Student: The target is a plasmid stabilization system protein from Novosphingobium, and its site mixes leucines and aromatic rings with charged side chains and a strand's backbone. How does a binder cover the greasy parts while satisfying the polar groups among them?

The target reads: MRRLVFHELADKDARRATEDYALTAGLDVALRFVYRLQDTYASIARAPDGGSPRWAYELSVPGLRSRSVKGFPWAAFYLVAEDRIEILRLLHLQSDIPAWLAADPEA

The starting design, a 70-residue minibinder, reads: FKKLDRLVAEYARGEGSDKMLEDLAEIKQELKDLIRYGDPDKLEKYKSLLALVKVVMKMAREQIAEAAAQ

This is the structural model for those sequences.
Amino acid sequence: MRRLVFHELADKDARRATEDYALTAGLDVALRFVYRLQDTYASIARAPDGGSPRWAYELSVPGLRSRSVKGFPWAAFYLVAEDRIEILRLLHLQSDIPAWLAADPEA
Amino acid sequence: FKKLDRLVAEYARGEGSDKMLEDLAEIKQELKDLIRYGDPDKLEKYKSLLALVKVVMKMAREQIAEAAAQ
């Protein structure tokens, strides 16, 4: 089973989302979000081919997959390498996903 | 982290205290240890929980200070 490697932006995305939920929706909602996000990452590690390839075509990023966080309007975006799975971003489904994915890495 | 669930509930009831801050500091240290020595596949979980613990500590300090001012 491949190891997960979290990109710096994905770490920042998760912290910001958690803090925003804590400040706007309540500490219990923020805690639930953290647990559901971990379930999402576990699913990616267990079955990386189960994520959606939808954004690979729209963004011209071969191999890009996404998996939604159940119960929350967020999706984790990742790439599968030979020896690892790279978690690139955690993005709100109503955000400008193309813009956020293009903002940092070369694609 | 059942203990963090309890402390979040205590805060929501307005029950912030020095004891709560001590308990949160213990959880904070446990998370730092898990980030260093724990399962690398769960690093994001530990980092996100650490960020949440810091927010709860800040909010609990504010709750205590507001109660003391009354």

Tutor: We can compare each mutant with the best design so far. All structures and binding changes here are computed, not measured.

Student: Take P40G, D41N and E44V. In the binder's loop, Pro40 grazes target Arg3 and Asp41 hydrogen-bonds to target Leu4's backbone; on helix 3, Glu44 meets target Phe6, Ala14 and Tyr41. Would these swaps make the binder better?

Tutor: Probably, yes, by a wide margin, so they carry forward. Asn41 keeps the hydrogen bond and also rests against target Leu4, while Val44 sits against target Phe6 and Tyr41. Valine plausibly suits those rings better than a carboxylate, though the swaps share the credit.

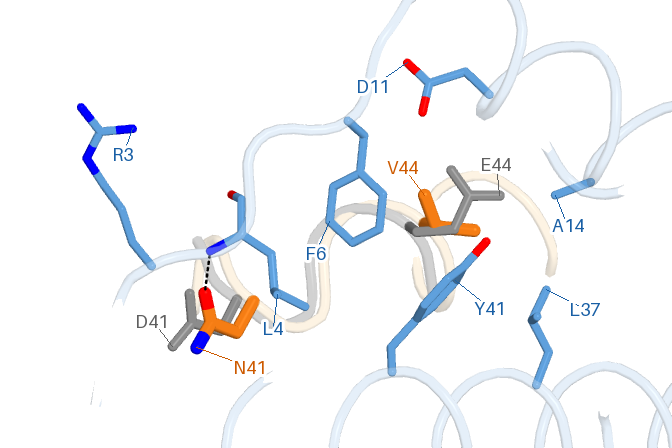
E44V and D41N, with old side chains gray and new ones orange, beside target Leu4, Phe6 and Tyr41 in blue. In every panel, a dashed line is a polar contact in that particular model; some don't hold up in repeat predictions, and the text doesn't count them.

Student: Gly40 brushes target Leu4 and Phe6, and Val44 meets the two rings. Is binding worse or better with G40V and V44Y?

Tutor: Much worse, as predicted. Tyr44 adds target Gln38, but Val40 has no steady partner and binder Asn41 loses its bond to the strand. Extra bulk may displace the loop.

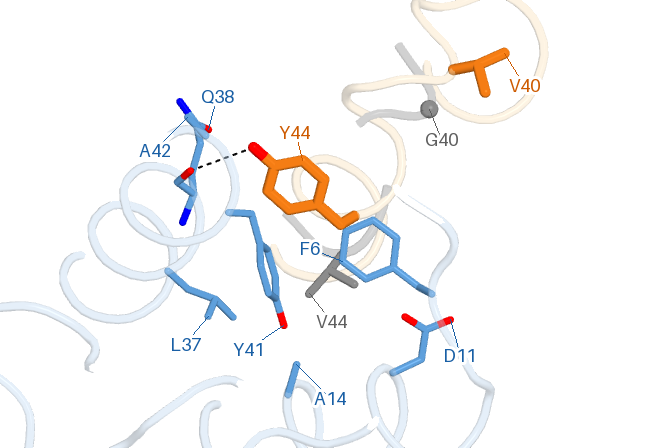
V44Y and G40V, with target Phe6, Gln38 and Tyr41.

Student: Binder Val8 and Tyr11 on helix 1 and Val56 on helix 3 all touch target Leu27, with Val8 also reaching Leu31. Is binding diminished in the V8Y, Y11V, V56F mutant?

Tutor: Yes, sharply, in the model. Tyr8 trades target Leu31 for a hydrogen bond to Asp28's backbone, Val11 loses contact, and Phe56 stays on target Leu27. The new rings may crowd this patch.

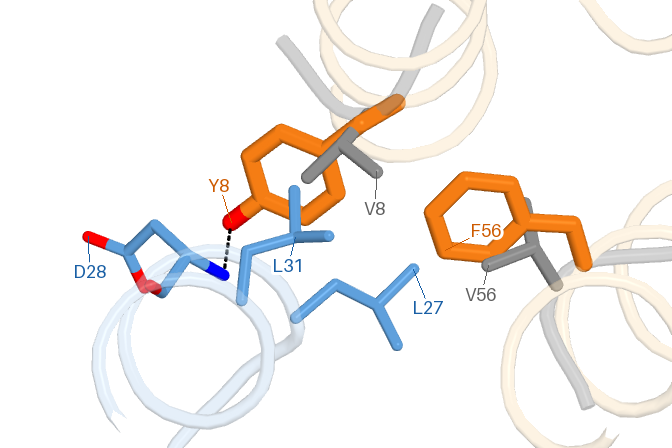
V8Y and V56F, with target Leu27, Asp28 and Leu31.

Student: Tyr11 leans on target Leu27, while binder Val55 only skims target Ala22, Leu23 and Leu27. With Y11A and V55I, is binding tightened or loosened?

Tutor: Tightened, by the look of the prediction, and both are kept. Ala11 hardly reaches the target, but Ile55 settles against target Glu19 and Ala22. Its extra carbon may fill a gap, though neither swap is tested alone.

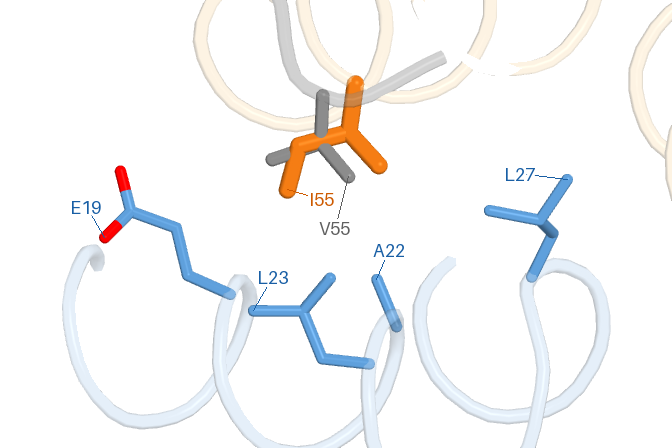
V55I, with target Glu19, Ala22 and Leu23.

Student: Binder Lys42 touches target Gln38, Ser48 faces target Val34, and Ile55 meets target Glu19 and Ala22. Would K42N, S48R and I55L improve the binder?

Tutor: Probably not; it looks far worse. The model cannot place this mutant reliably, so its contacts are unknown. Arginine might be too large and charged to face Val34.

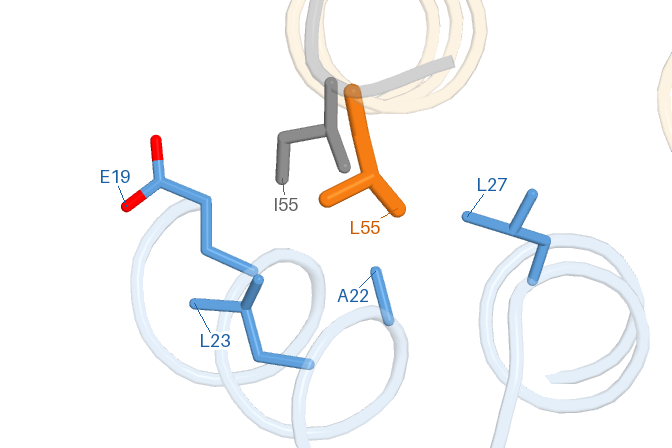
I55L laid onto the earlier design's pose, with target Glu19 and Ala22.

Student: Asn41 holds target Leu4, and Val44 contacts target Phe6 and Tyr41. Is binding worse or better with N41D and V44E?

Tutor: Predicted to be far worse, with no dependable pose. Binder Gly40 remains, so it seems insufficient alone; one or both acids probably suit this region poorly.

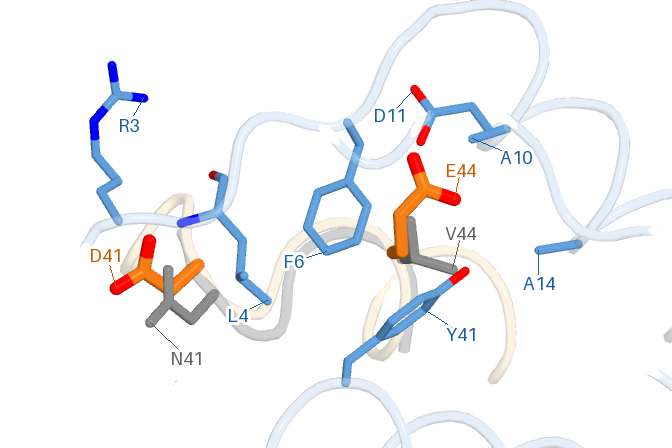
N41D and V44E laid onto the earlier design's pose, with target Leu4, Phe6 and Tyr41.

Student: Binder Ala11 just grazes target Leu27. Is binding diminished in the A11R mutant?

Tutor: No, it is computed to be about the same, and alanine stays. Arg11 lies against Leu27, but that contact apparently adds little.

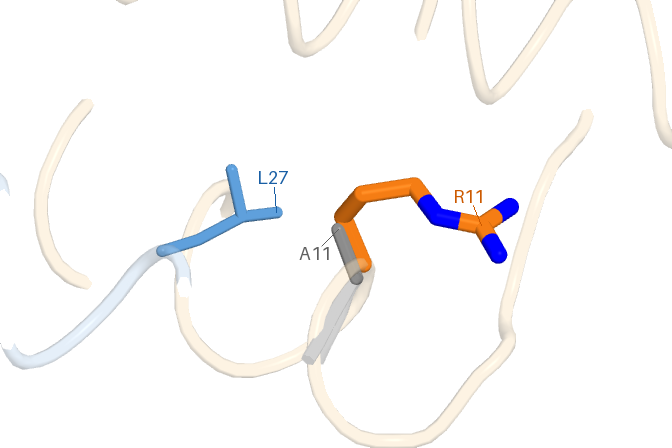
A11R, with target Leu27.

Student: Lys47, on binder helix 3, forms a salt bridge with target Asp11. With K47S, is binding tightened or loosened?

Tutor: Tightened, the model suggests, so serine carries forward. Ser47 hydrogen-bonds to Asp11, which binder Val44 now touches too. A short hydroxyl side chain may cost less to hold still than a flexible lysine.

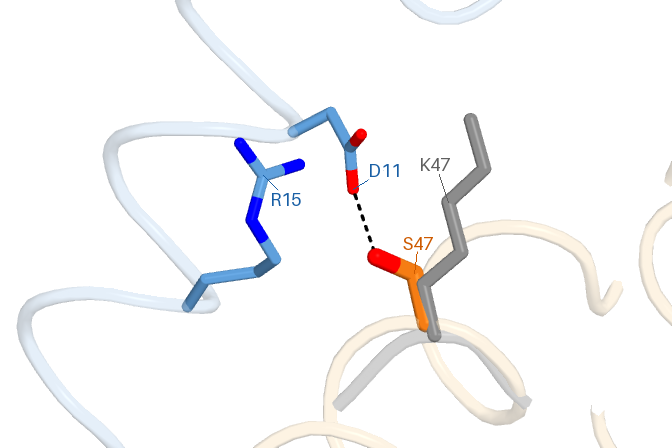
K47S, with target Asp11 and Arg15.

Student: Phe1, at the binder's tip, brushes target Tyr35. Would F1M make the binder better?

Tutor: Probably, yes, and it joins the best design so far. Met1 touches Tyr35 just as faintly, so the contacts don't explain the gain.

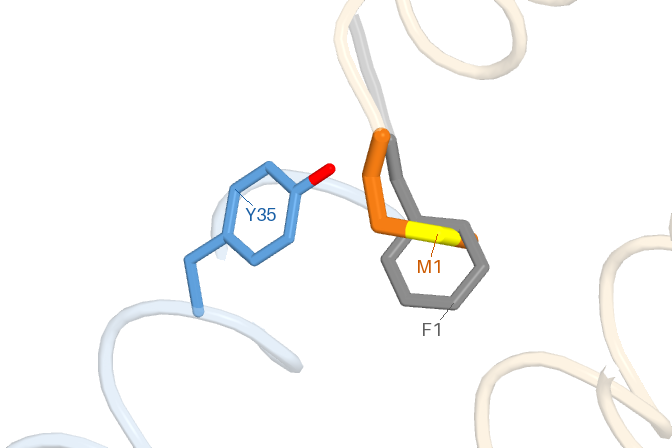
F1M, with target Tyr35.

Student: Val8 covers target Leu27 and Leu31, and Lys42 meets target Gln38. Is binding worse or better with V8D and K42H?

Tutor: Much worse, by prediction. His42 keeps Gln38, but Asp8 loses Leu31, and binder Asp5 lets go of target Leu31 and Tyr35. A charge against leucines is a plausible cause.

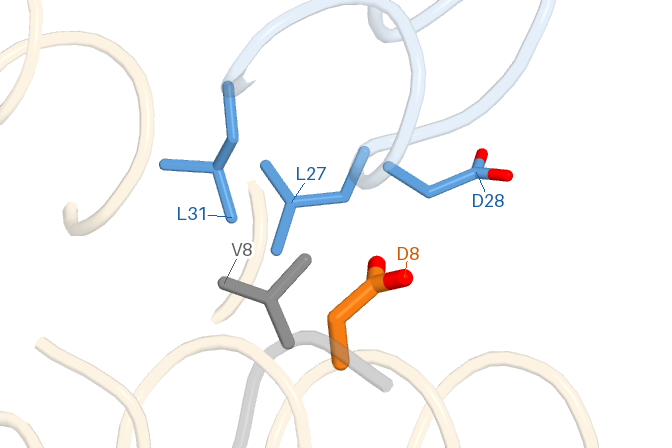
V8D, with target Leu27, Asp28 and Leu31.

Student: Ala51, on binder helix 3, sits against target Glu19. Is binding diminished in the A51Y mutant?

Tutor: Yes, predicted binding drops. Tyr51 contacts target Arg15 instead, and binder Ile55 loses target Leu23. The ring may keep the helix from seating closely.

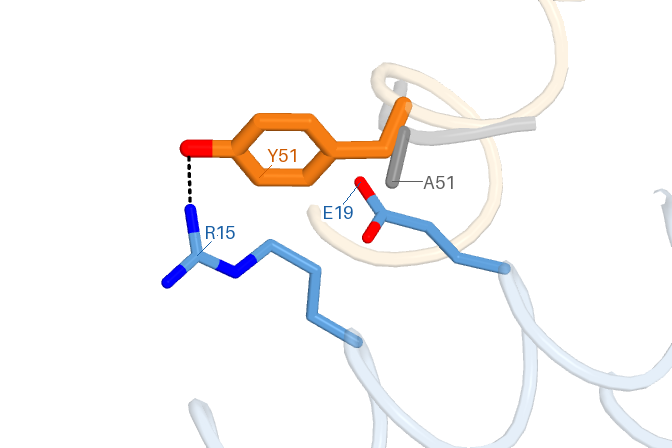
A51Y, with target Arg15 and Glu19.

Student: Binder Ala11 skims target Leu27, Lys45 lies along target Tyr35 and Gln38, and Leu49 meets target Val34. With A11E, K45E and L49Y, is binding tightened or loosened?

Tutor: Greatly loosened, in the model. Glu11 touches Leu27 and Tyr49 adds target Leu31 and Tyr35, but Glu45 loses Tyr35, and binder Asn41 and Lys42 lose Gln38. The new contacts may come at the loop's expense.

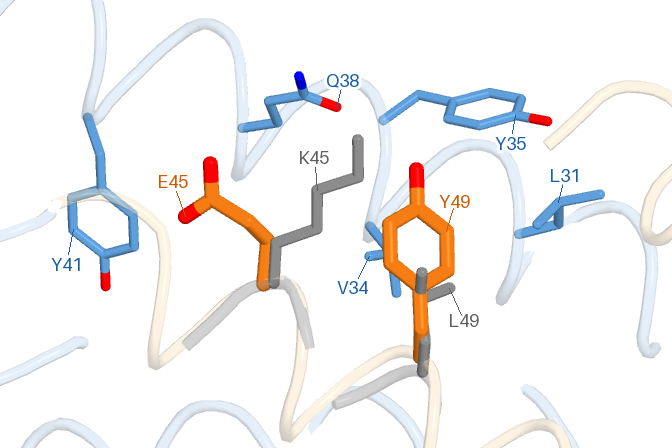
L49Y and K45E, with target Val34, Tyr35 and Gln38.

Student: Binder Leu43 and Val44 share target Phe6, and Val44 also meets target Asp11 and Tyr41. Would L43W and V44F improve the binder?

Tutor: Probably not; it looks much worse. Both rings reach Phe6, and Phe44 touches target Leu4, but binder Asn41 loses its hydrogen bonds to target Leu4 and Gln38. Bulk again seems to dislodge the loop.

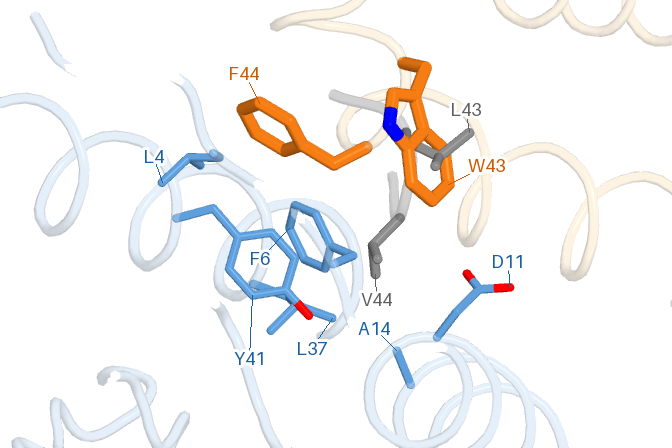
V44F and L43W, with target Leu4, Phe6 and Tyr41.

Student: Met59, late in binder helix 3, rests on target Leu27. Is binding worse or better with M59L?

Tutor: Neither; predicted binding is about level, and methionine stays. Leu59 only grazes Leu27, suggesting that this contact matters little.

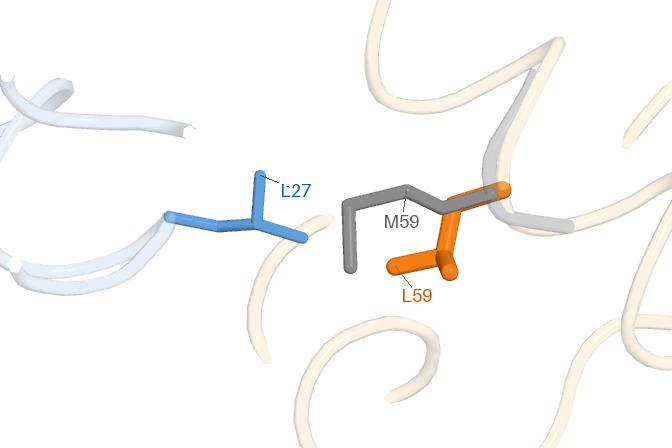
M59L, with target Leu27.

Student: In the best design so far, Ser47 hydrogen-bonds to target Asp11 and Arg15. Is binding diminished in the S47T mutant?

Tutor: No, it is expected to be much the same, so serine remains. Thr47 touches both and keeps the bond to Asp11, so either small hydroxyl residue seems to serve.

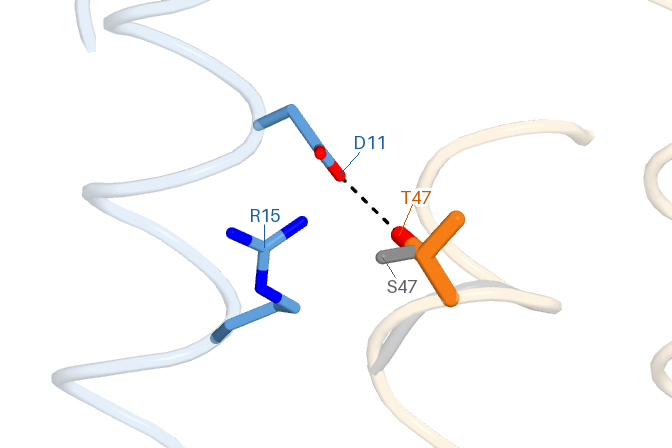
S47T, with target Asp11 and Arg15.

Student: Val8 spans target Leu27 and Leu31. With V8R, is binding tightened or loosened?

Tutor: Loosened, going by the prediction. Arg8 reaches target Asp28 but leaves Leu31, and binder Asp5 loses its bond to target Tyr35. A compact nonpolar side chain probably fits these leucines best.

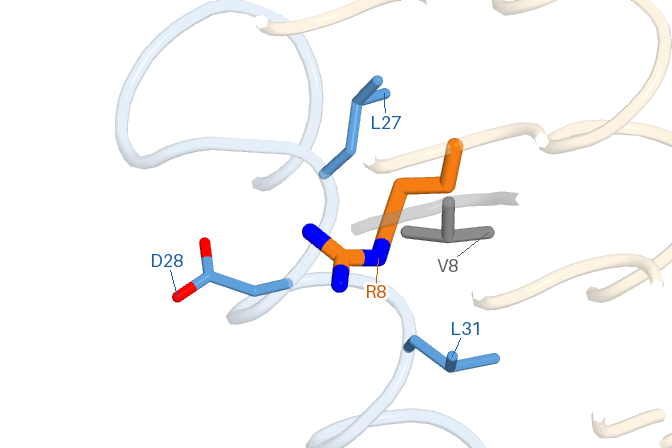
V8R, with target Leu27, Asp28 and Leu31.

Student: Binder Ala9 has no regular partner, Leu43 touches target Phe6, and Ser48 faces target Val34. Would A9E, L43V and S48W make the binder better?

Tutor: Probably not; it looks far worse, and no trustworthy pose emerges. Tryptophan may not fit where serine does, but the other swaps could contribute.

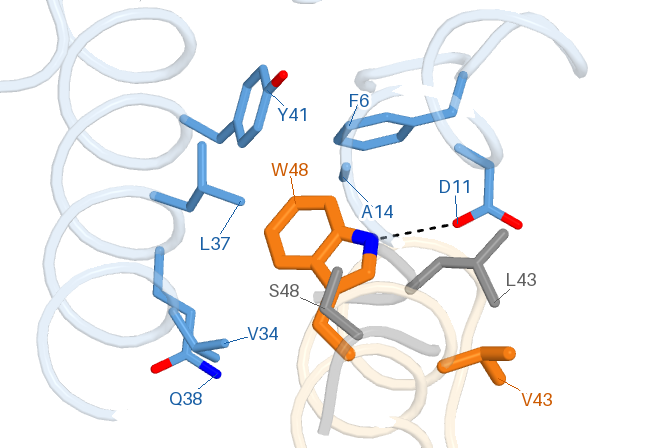
S48W and L43V, with target Phe6 and Val34.

Student: Lys42 meets target Gln38, Val44 meets target Phe6, Asp11 and Tyr41, and Met59 meets target Leu27. Is binding worse or better with K42Y, V44E and M59F?

Tutor: Far worse, as modelled. Phe59 adds target Leu23, but Tyr42 finds no steady partner, Glu44 loses Asp11, and binder Leu43 leaves Phe6. A carboxylate beside aromatic rings and another acid may again be costly.

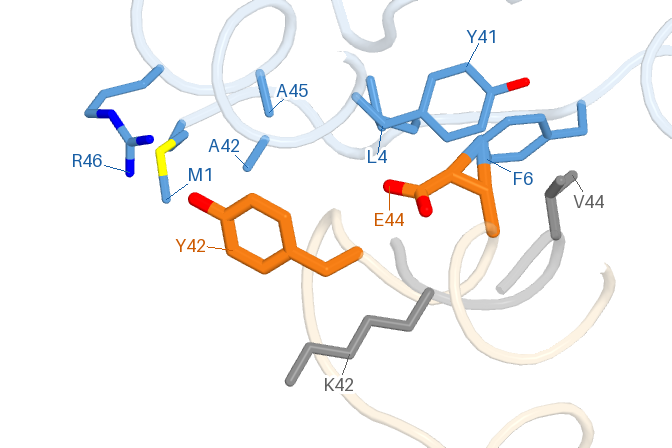
V44E and K42Y, with target Leu4, Phe6 and Tyr41.

Student: Which design ranks highest overall?

Tutor: The one carrying F1M, Y11A, P40G, D41N, E44V, K47S and V55I. It has a confidently modelled interface and is predicted to bind far better than the start.

Its sequence is: MKKLDRLVAEAARGEGSDKMLEDLAEIKQELKDLIRYGDGNKLVKYSSLLALVKIVMKMAREQIAEAAAQ

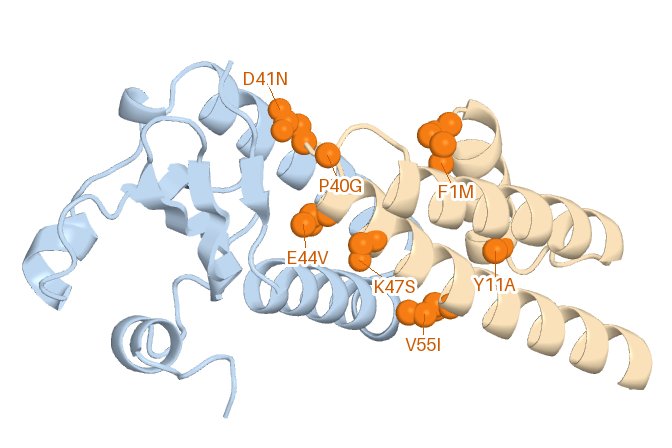
The final complex, with the target pale blue, the binder pale orange and side chains that differ from the start as orange spheres.

Student: So what does this target want from a binder?

Tutor: The predictions favor a neutral Asn41 bonded to the backbone of target Leu4, together with a compact Val44 against target Phe6 and Tyr41. Along binder helix 3, they favor serine or threonine at 47 for target Asp11 and a small residue at 51. The top design also sets Ser48 and Leu49 against target Val34, Leu52 against target Ala30 and Leu31, and Ile55 against target Ala22. On helix 1, nonpolar Val8 suits target Leu27 and Leu31. Binder positions 11 and 59 tolerate some change.

The predictions disfavor charge at binder position 8 and tyrosine at 51. Acids or aromatic rings at 44 and large residues at 48 also look worth avoiding, though that evidence comes only from combined swaps.